Researcher: The target is the glutaredoxin domain-containing protein from Armatimonadota, and the binder is a nanobody.
Target sequence: MKILVYSTDWCSDCVRSKRLLKREGLVFQEIDIEEVPHSEDEMKVLNGGSRKIPTILIESESGRDILIEPSDPDLKSALNRHRTNG
Starting nanobody, numbered straight along the chain: QVQLVESGGGSVQAGGSLRLSCAASGKTFEILAAGWFRQAPGKEREGVAALLTWPGSTYYADSVKGRFTVSLDNAKNTVYLQMNSLKPEDTALYYCAAQVDGSTVTITRKGFDYWGQGTQVTVSA

Structure prediction before any mutation:
């Protein structure tokens, strides 16, 4: 299972979602959309054109999920779906 | 512990090309992200190019997009920066940075755990 988080340093929802990932024992990659050129444009392609953070990409053999500002329950549900294949 | 060593810097005339290499060495590891940064005298270090091995994304500063290409040879644990159509404004000390497995990766100037010592690139008019 591979995880990419589009975020910024000041985003409280991003901090909450990253805390859940860490509590679940997961490593993830993070892109700061304010510091990495064109990464906001990449994120907007994934999430339908808005600057909504966090945007979280999860990929496994089960497929690919894109979560836009997920609640903790929705994020945990997606993580569990991807764990069942590994 | 991972160590990064840059090579391939030097002097070139404007319009020329250079290929920078960044060899990573240490105990068993996998590179998850890599970046190239540069710092000219009197300026802050700036990001030039970055790569995530998954989803395979590359990112470039506007000033180098279309001229520079970042790549990774995972079998050799070596990150490359191909620099074409060089300009005097590209003159700087170039640093390689990397993140390896077992760590959360943030692709920013502050997000990489491992840094090289830098290699000088000088482009004369």
């Amino acid at each position: 299972m591979k995880i990419l988080v589009y975020s910024t340093d000041w985003c409280s929802d991003c901090v909450r979602s990253k805390r859940l990932l860490k509590r679940e024992g997961l490593v993830f990659q993070e892109i700061d959309i304010e510091e990495v050129p064109h990464s906001e444009d990449e994120m907007k392609v994934l999430n339908g054109g808005s600057r909504k953070i966090p945007t979280i990409l999860i990929e496994s053999e089960s497929g690919r999920d894109i979560l836009i500002e997920p609640s903790d329950p929705d994020l945990k549900s997606a993580l569990n779906r991807h764990r069942t294949n590994g | 512990q991972v160590q990064l060593v840059e090579s391939g810097g030097g002097s070139v005339q404007a319009g020329g090309s250079l290929r920078l290499s960044c060899a990573a060495s240490g105990k068993t590891f996998e590179i998850l992200a890599a970046g190239w940064f540069r710092q000219a005298p009197g300026k802050e270090r700036e990001g030039v190019a970055a790569l995530l091995t998954w989803p395979g994304s590359t990112y470039y500063a506007d000033s180098v997009k279309g001229r520079f290409t970042v790549s990774l040879d995972n079998a050799k644990n070596t990150v490359y920066l191909q620099m074409n159509s060089l300009k005097p404004e590209d003159t700087a000390l170039y640093y390689c940075a990397a993140q390896v497995d077992g760590s959360t990766v943030t692709i920013t100037r502050k997000g990489f755990d491992y840094w090289g010592q830098g290699t000088q690139v000088t482009v004369s008019a």
Every structure and every verdict on binding here is a prediction read from a modelled interface; nothing is measured. The first mutant is Tyr59Ser, in CDR2. How would it fare against the target, relative to the start?

Modeller: Likely worse than the start, by prediction. The reason can't be read from contacts, because neither version settles into a pose the model trusts. Serine is much smaller than tyrosine and has no aromatic ring, so lost contact surface is a reasonable guess. The starting design remains the current lead.

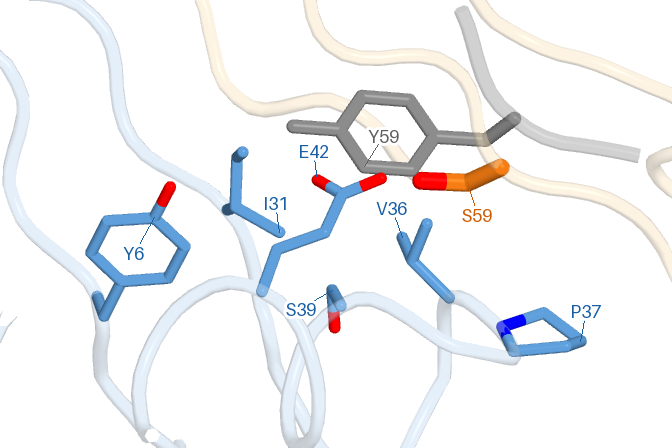
Close-up of Tyr59Ser, with the old binder side chain in gray, the new one in orange and target residues, including Ile31, Val36 and Glu42, in blue. In every panel, a dashed line is a polar contact in that particular model; some don't hold up in repeat predictions, and the text doesn't count them.

Researcher: Next is Val105Phe, in CDR3. Is it affinity-enhancing, affinity-reducing or affinity-neutral?

Modeller: Affinity-enhancing, the model predicts. Val105 has no dependable pose to describe. With Phe105, a usable one appears: the binder's backbone at 105 hydrogen-bonds with the backbone of target Phe28 and Glu30, and the new side chain lies against target Gln29. The larger aromatic ring probably offers more surface to that residue. Phe105 is carried forward in the new current lead.

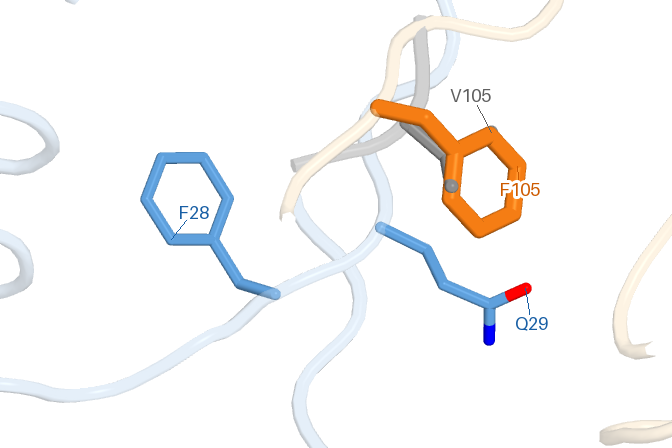
Close-up of Val105Phe beside target residues Phe28 and Gln29.

Researcher: Back in CDR2, take Pro55Ala. Harmful or helpful?

Modeller: Harmful, apparently, and the predicted drop is large. Pro55 rests against target Leu4; with alanine there, the confident pose is gone. Alanine is smaller and lacks proline's rigid ring, which may be why the contact isn't kept. Pro55 stays in the current lead.

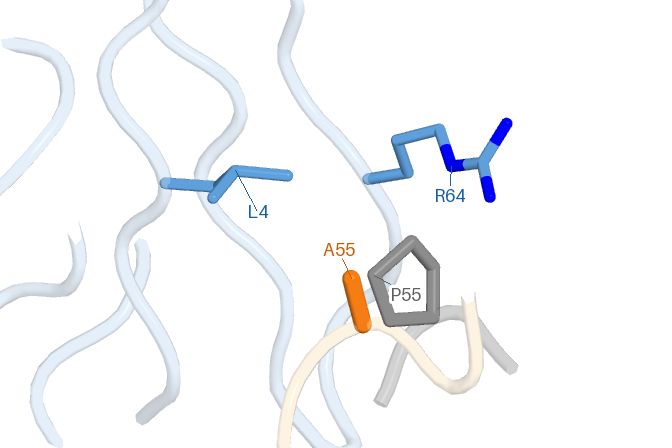
Close-up of Pro55Ala, with target residues Leu4 and Arg64 drawn.

Researcher: And Pro55Leu, which keeps a greasy side chain there? Rate that substitution.

Modeller: Harmful, most likely, again by a wide predicted margin. The contact between Pro55 and target Leu4 is lost along with the trusted pose. Leucine is hydrophobic and larger than alanine, so greasiness or bulk alone doesn't seem to be enough; proline's rigid shape may be what matters. The current lead is unchanged.

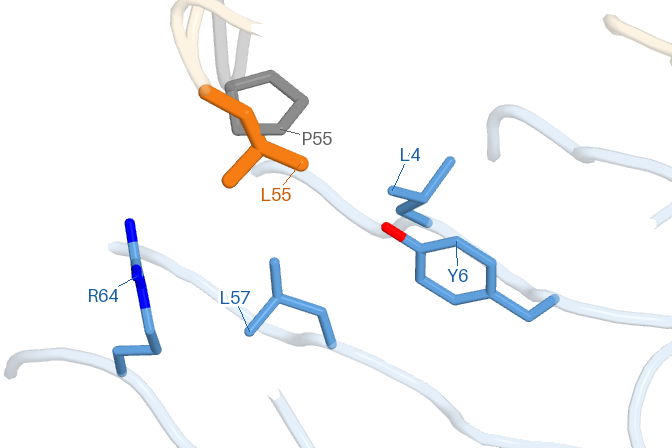
Close-up of Pro55Leu, with target residues Leu4, Leu57 and Arg64 among those drawn.

Researcher: Thr104Ile, in CDR3: does it reduce how well the binder holds onto the target?

Modeller: Yes, the predicted hold is reduced. In the current lead, the Thr104 side chain hydrogen-bonds to the backbone of target Phe28 and also packs against that residue. The isoleucine mutant has no reliable pose. Isoleucine's side chain can't hydrogen-bond, which plausibly accounts for the loss. Thr104 is kept.

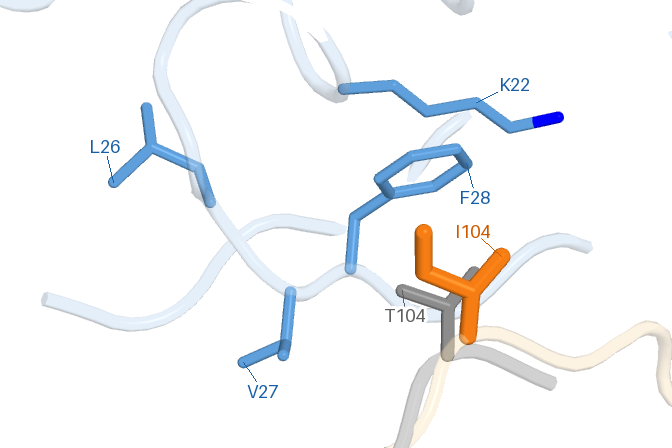
Close-up of Thr104Ile, with target residues Val27 and Phe28 among those drawn.

Researcher: Now Thr108Lys, a little further along CDR3. How does it compare with the current lead?

Modeller: Likely on par with it, by prediction. Thr108 packs against target Glu35, whereas Lys108 keeps no lasting contact with the target. Elsewhere, the binder's Pro55 now also reaches target Leu57. That gain may offset the loss, though the contacts don't prove it. Lysine's positive charge could suit a glutamate, but no such pairing shows up. The substitution isn't carried forward.

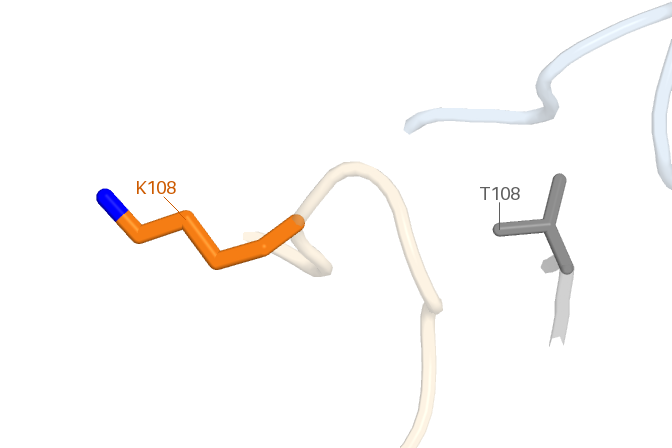
Close-up of Thr108Lys, with the old binder laid onto the new pose; no target residue is close enough to be drawn.

Researcher: Phe105Leu returns to the CDR3 position that now holds phenylalanine. Which category?

Modeller: Affinity-reducing, the model predicts. Phe105 supplies backbone hydrogen bonds with target Phe28 and Glu30 and packs on target Gln29; the leucine mutant gives no pose firm enough to read. Leucine is hydrophobic but not aromatic, so the flat ring probably matters here. Phe105 stays.

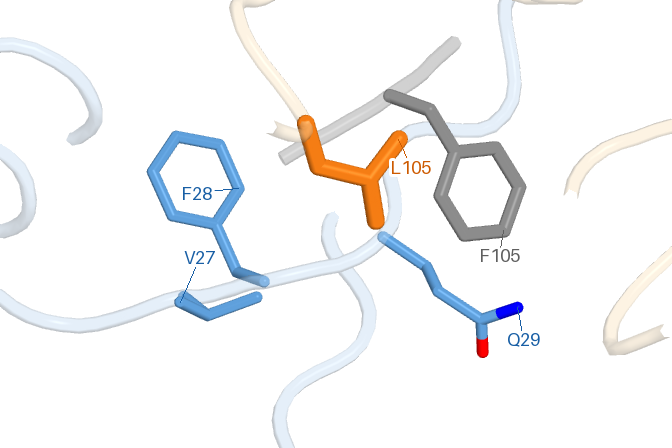
Close-up of Phe105Leu, with target residues Val27, Phe28 and Gln29 drawn.

Researcher: The next mutant has two substitutions, Leu32Gln in CDR1 and Ile107Leu in CDR3. Harmful or helpful?

Modeller: Helpful, apparently, as a pair. Residue 32 makes only a marginal contact with target Gln29, before and after. At 107, the backbone hydrogen bond with target Glu30 is kept, and the side chain, which packed on target Val36 as isoleucine, also covers target Ile31 as leucine. That extra hydrophobic contact may contribute, but neither substitution is tested alone, so the credit stays shared. Both enter the new current lead.

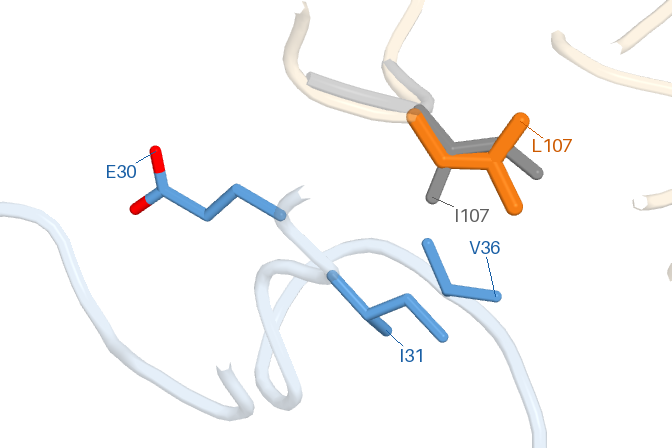
Close-up of Ile107Leu, with target residues Glu30, Ile31 and Val36 drawn.

Researcher: Another pair, both in CDR3: Thr104Leu and Leu107Gln. How do you rate it?

Modeller: Harmful, most likely, with a large predicted loss. The current lead has Thr104 bonded to the backbone of target Phe28, and Leu107 packed on target Ile31 and Val36; neither arrangement survives in a trusted pose. Leucine can't replace threonine's side-chain hydrogen bond, and polar glutamine is a poor match for two greasy residues. Either could be to blame. The current lead stands.

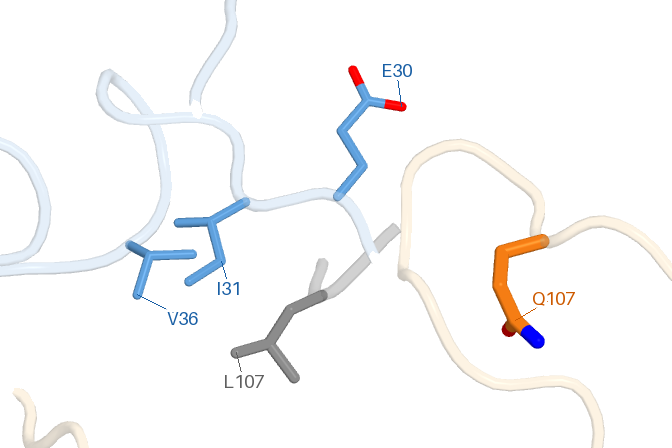
Close-up of Leu107Gln laid onto the earlier design's pose, with target residues Glu30, Ile31 and Val36 drawn.

Researcher: Tyr59Leu together with Leu107Tyr: does the pair reduce the hold on the target?

Modeller: Yes, the predicted hold is much reduced. Tyr59 now has contacts to lose: it packs on target Ile31, Val36, Ser39 and Glu42, and hydrogen-bonds to Glu42. Leu107 covers Ile31 and Val36 too. The double mutant has no dependable pose. Leucine at 59 can't make that hydrogen bond, and tyrosine at 107 is bulkier, but the two effects aren't separated. Neither change is kept.

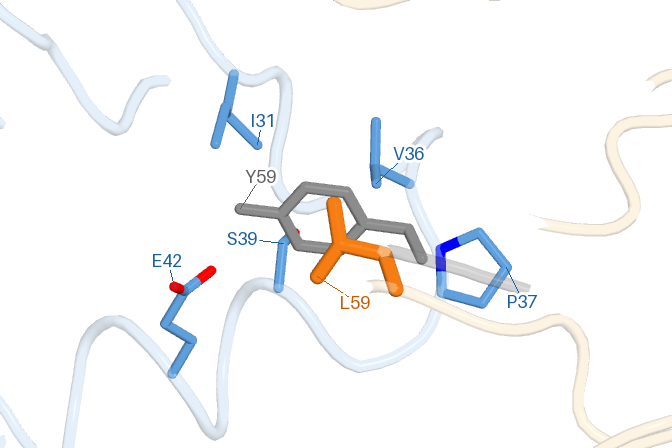
Close-up of Tyr59Leu, with target residues Ile31, Val36, Ser39 and Glu42 among those drawn.

Researcher: Thr108 comes up again, this time as Thr108Gly. How would it fare?

Modeller: Likely better than the current lead, by prediction. The residue itself gives up contact: Thr108 packs on target Glu35, while Gly108 only grazes Glu35 and Val36. Its neighbours gain, though. Leu107 adds a backbone hydrogen bond with target Asp32, and Arg109 packs on target Asp9 and Asp32. Glycine's small size may let the loop sit closer. Gly108 joins the current lead.

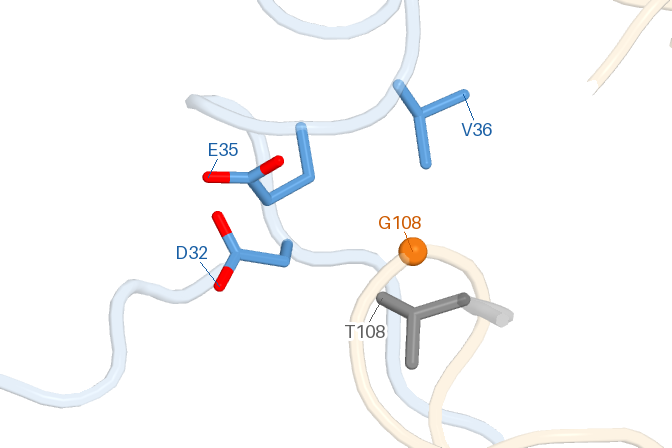
Close-up of Thr108Gly, with target residues Asp32, Glu35 and Val36 drawn.

Researcher: Pro55Arg with Gly108Arg puts two arginines in, one in CDR2 and one in CDR3. What category?

Modeller: Strongly affinity-reducing, the model predicts. Pro55 packs on target Leu4 and Leu57, Gly108 makes only slight contact, and the double mutant loses the confident pose. A charged arginine suits two leucines badly, and a large side chain replaces glycine at 108. The pair can't tell us which matters more. The current lead keeps Pro55 and Gly108.

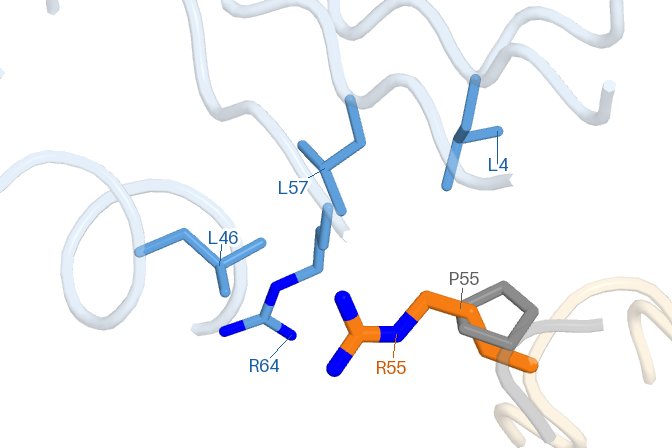
Close-up of Pro55Arg, with target residues Leu4, Leu57 and Arg64 among those drawn.

Researcher: Gln99Glu and Ser103Glu, both in CDR3, add two negative charges. Harmful or helpful?

Modeller: Neither, apparently; the prediction is about level. Residue 99 has no lasting target contact in either version, and residue 103 just brushes target Val27 and Phe28 in both. Side chains this lightly engaged probably have little influence. The pair is not carried forward.

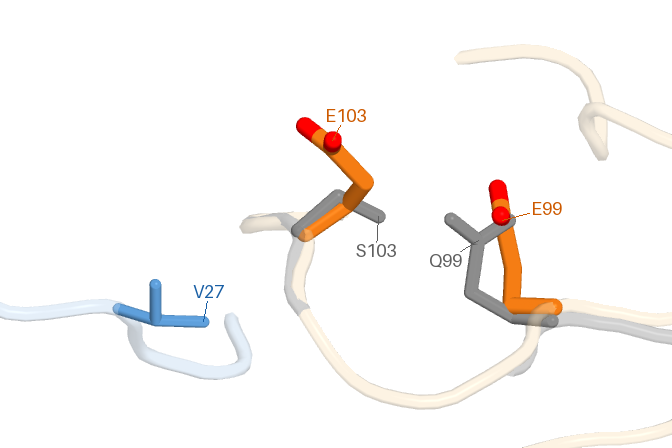
Close-up of Ser103Glu and Gln99Glu, with target residue Val27 drawn.

Researcher: Rate Phe105Val combined with Leu107Thr.

Modeller: Harmful, most likely, and by a large predicted margin. Phe105 packs on target Gln29, Leu107 on target Ile31 and Val36, and both contribute backbone hydrogen bonds; none of this remains in a pose worth trusting. Both replacements are smaller, and threonine is also more polar, so lost packing is a likely cause. The blame can't be divided from this mutant. The current lead holds.

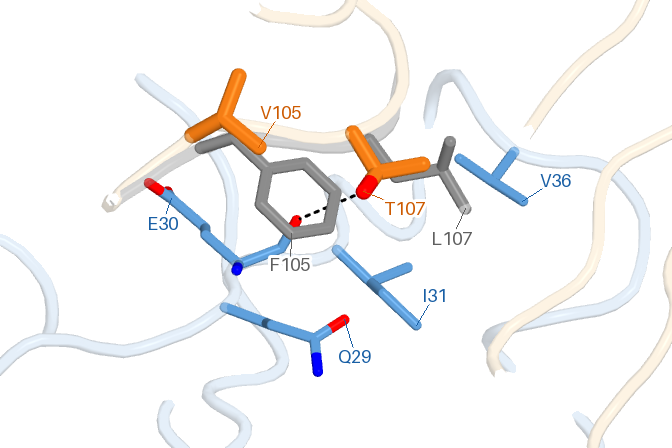
Close-up of Leu107Thr and Phe105Val, with target residues Gln29, Glu30, Ile31 and Val36 drawn.

Researcher: Leu107Lys changes position 107 alone. Does it reduce the hold?

Modeller: Yes, the hold is greatly reduced, according to the prediction. Leu107 packs on target Ile31 and Val36 and has backbone hydrogen bonds with Glu30 and Asp32; the lysine mutant has no reliable pose. A charged side chain is ill suited to the greasy pair, and the acidic residues nearby evidently don't compensate. Leu107 stays.

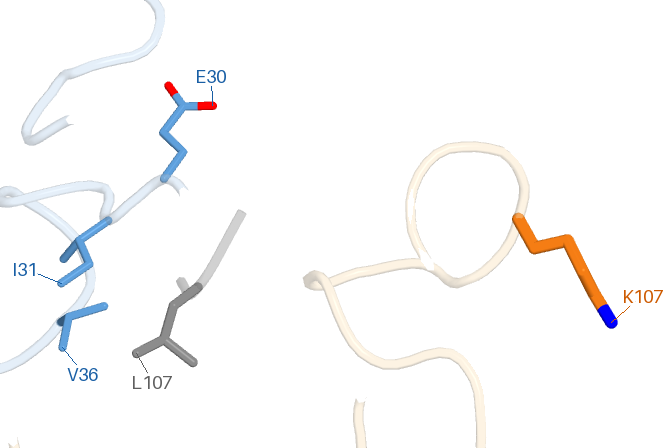
Close-up of Leu107Lys laid onto the earlier design's pose, with target residues Glu30, Ile31 and Val36 drawn.

Researcher: And Phe105Val by itself, relative to the current lead?

Modeller: Likely worse, by prediction. Here the pose survives, so the losses are visible. Val105 still packs on target Gln29 and keeps the backbone hydrogen bond with Glu30, but the one with Phe28 goes, and Leu107 no longer packs on target Val36. Valine's smaller, non-aromatic side chain probably anchors the loop less well. Phe105 is retained.

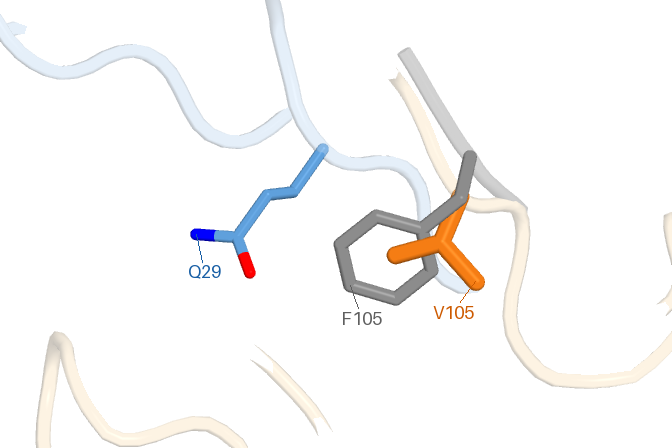
Close-up of Phe105Val beside target residue Gln29.

Researcher: Which design is the overall best, then?

Modeller: The one carrying Leu32Gln, Val105Phe, Ile107Leu and Thr108Gly. It is predicted to be far better than the start, with moderate confidence in its interface.
Final nanobody: QVQLVESGGGSVQAGGSLRLSCAASGKTFEIQAAGWFRQAPGKEREGVAALLTWPGSTYYADSVKGRFTVSLDNAKNTVYLQMNSLKPEDTALYYCAAQVDGSTFTLGRKGFDYWGQGTQVTVSA

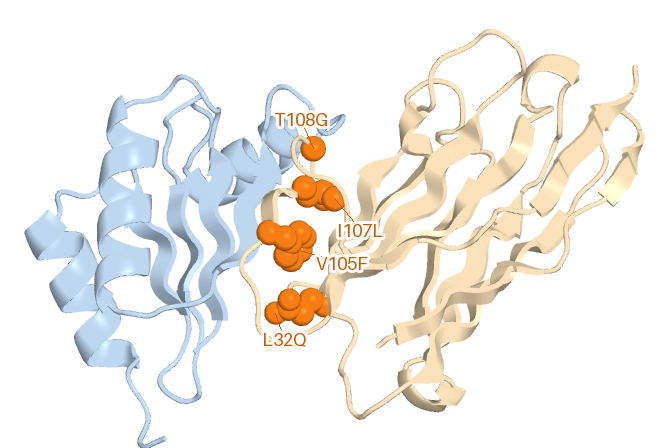
The whole final complex, with the target in pale blue, the binder in pale orange and the side chains that differ from the start as orange spheres.

Researcher: What does this target want from a binder?

Modeller: The predictions favor a CDR3 that runs along target residues 28 to 32 through backbone hydrogen bonds, with side chains matched to each spot. Position 105 favors an aromatic: leucine and valine each rank lower alone. Position 107 favors leucine over target Ile31 and Val36. Lysine there is predicted to be very costly; glutamine, tyrosine and threonine appear only in losing pairs, so their share is uncertain. Position 104 favors threonine, whose side chain can bond to the backbone of Phe28; isoleucine loses out alone, leucine only in a pair. At 108, small glycine is favored, lysine is no gain over threonine, and arginine is doubtful.

In CDR2, keep Pro55 against target Leu4 and Leu57: alanine and leucine each cost a lot, and arginine does no better in its pair. Tyr59 looks valuable for its ring and its hydrogen bond to target Glu42, though serine was tried before a trusted pose existed and leucine only in a pair. Trp54, packed among target Ile3, Leu4 and Leu57, and Arg109, in a salt bridge with target Glu30 and Asp32, also look important in the model, but no substitution tests them.

What to avoid, then, is charge over the greasy patches and the loss of side-chain hydrogen bonds that are already in place. Changes at barely engaged positions, such as 99 and 103, are expected to matter little.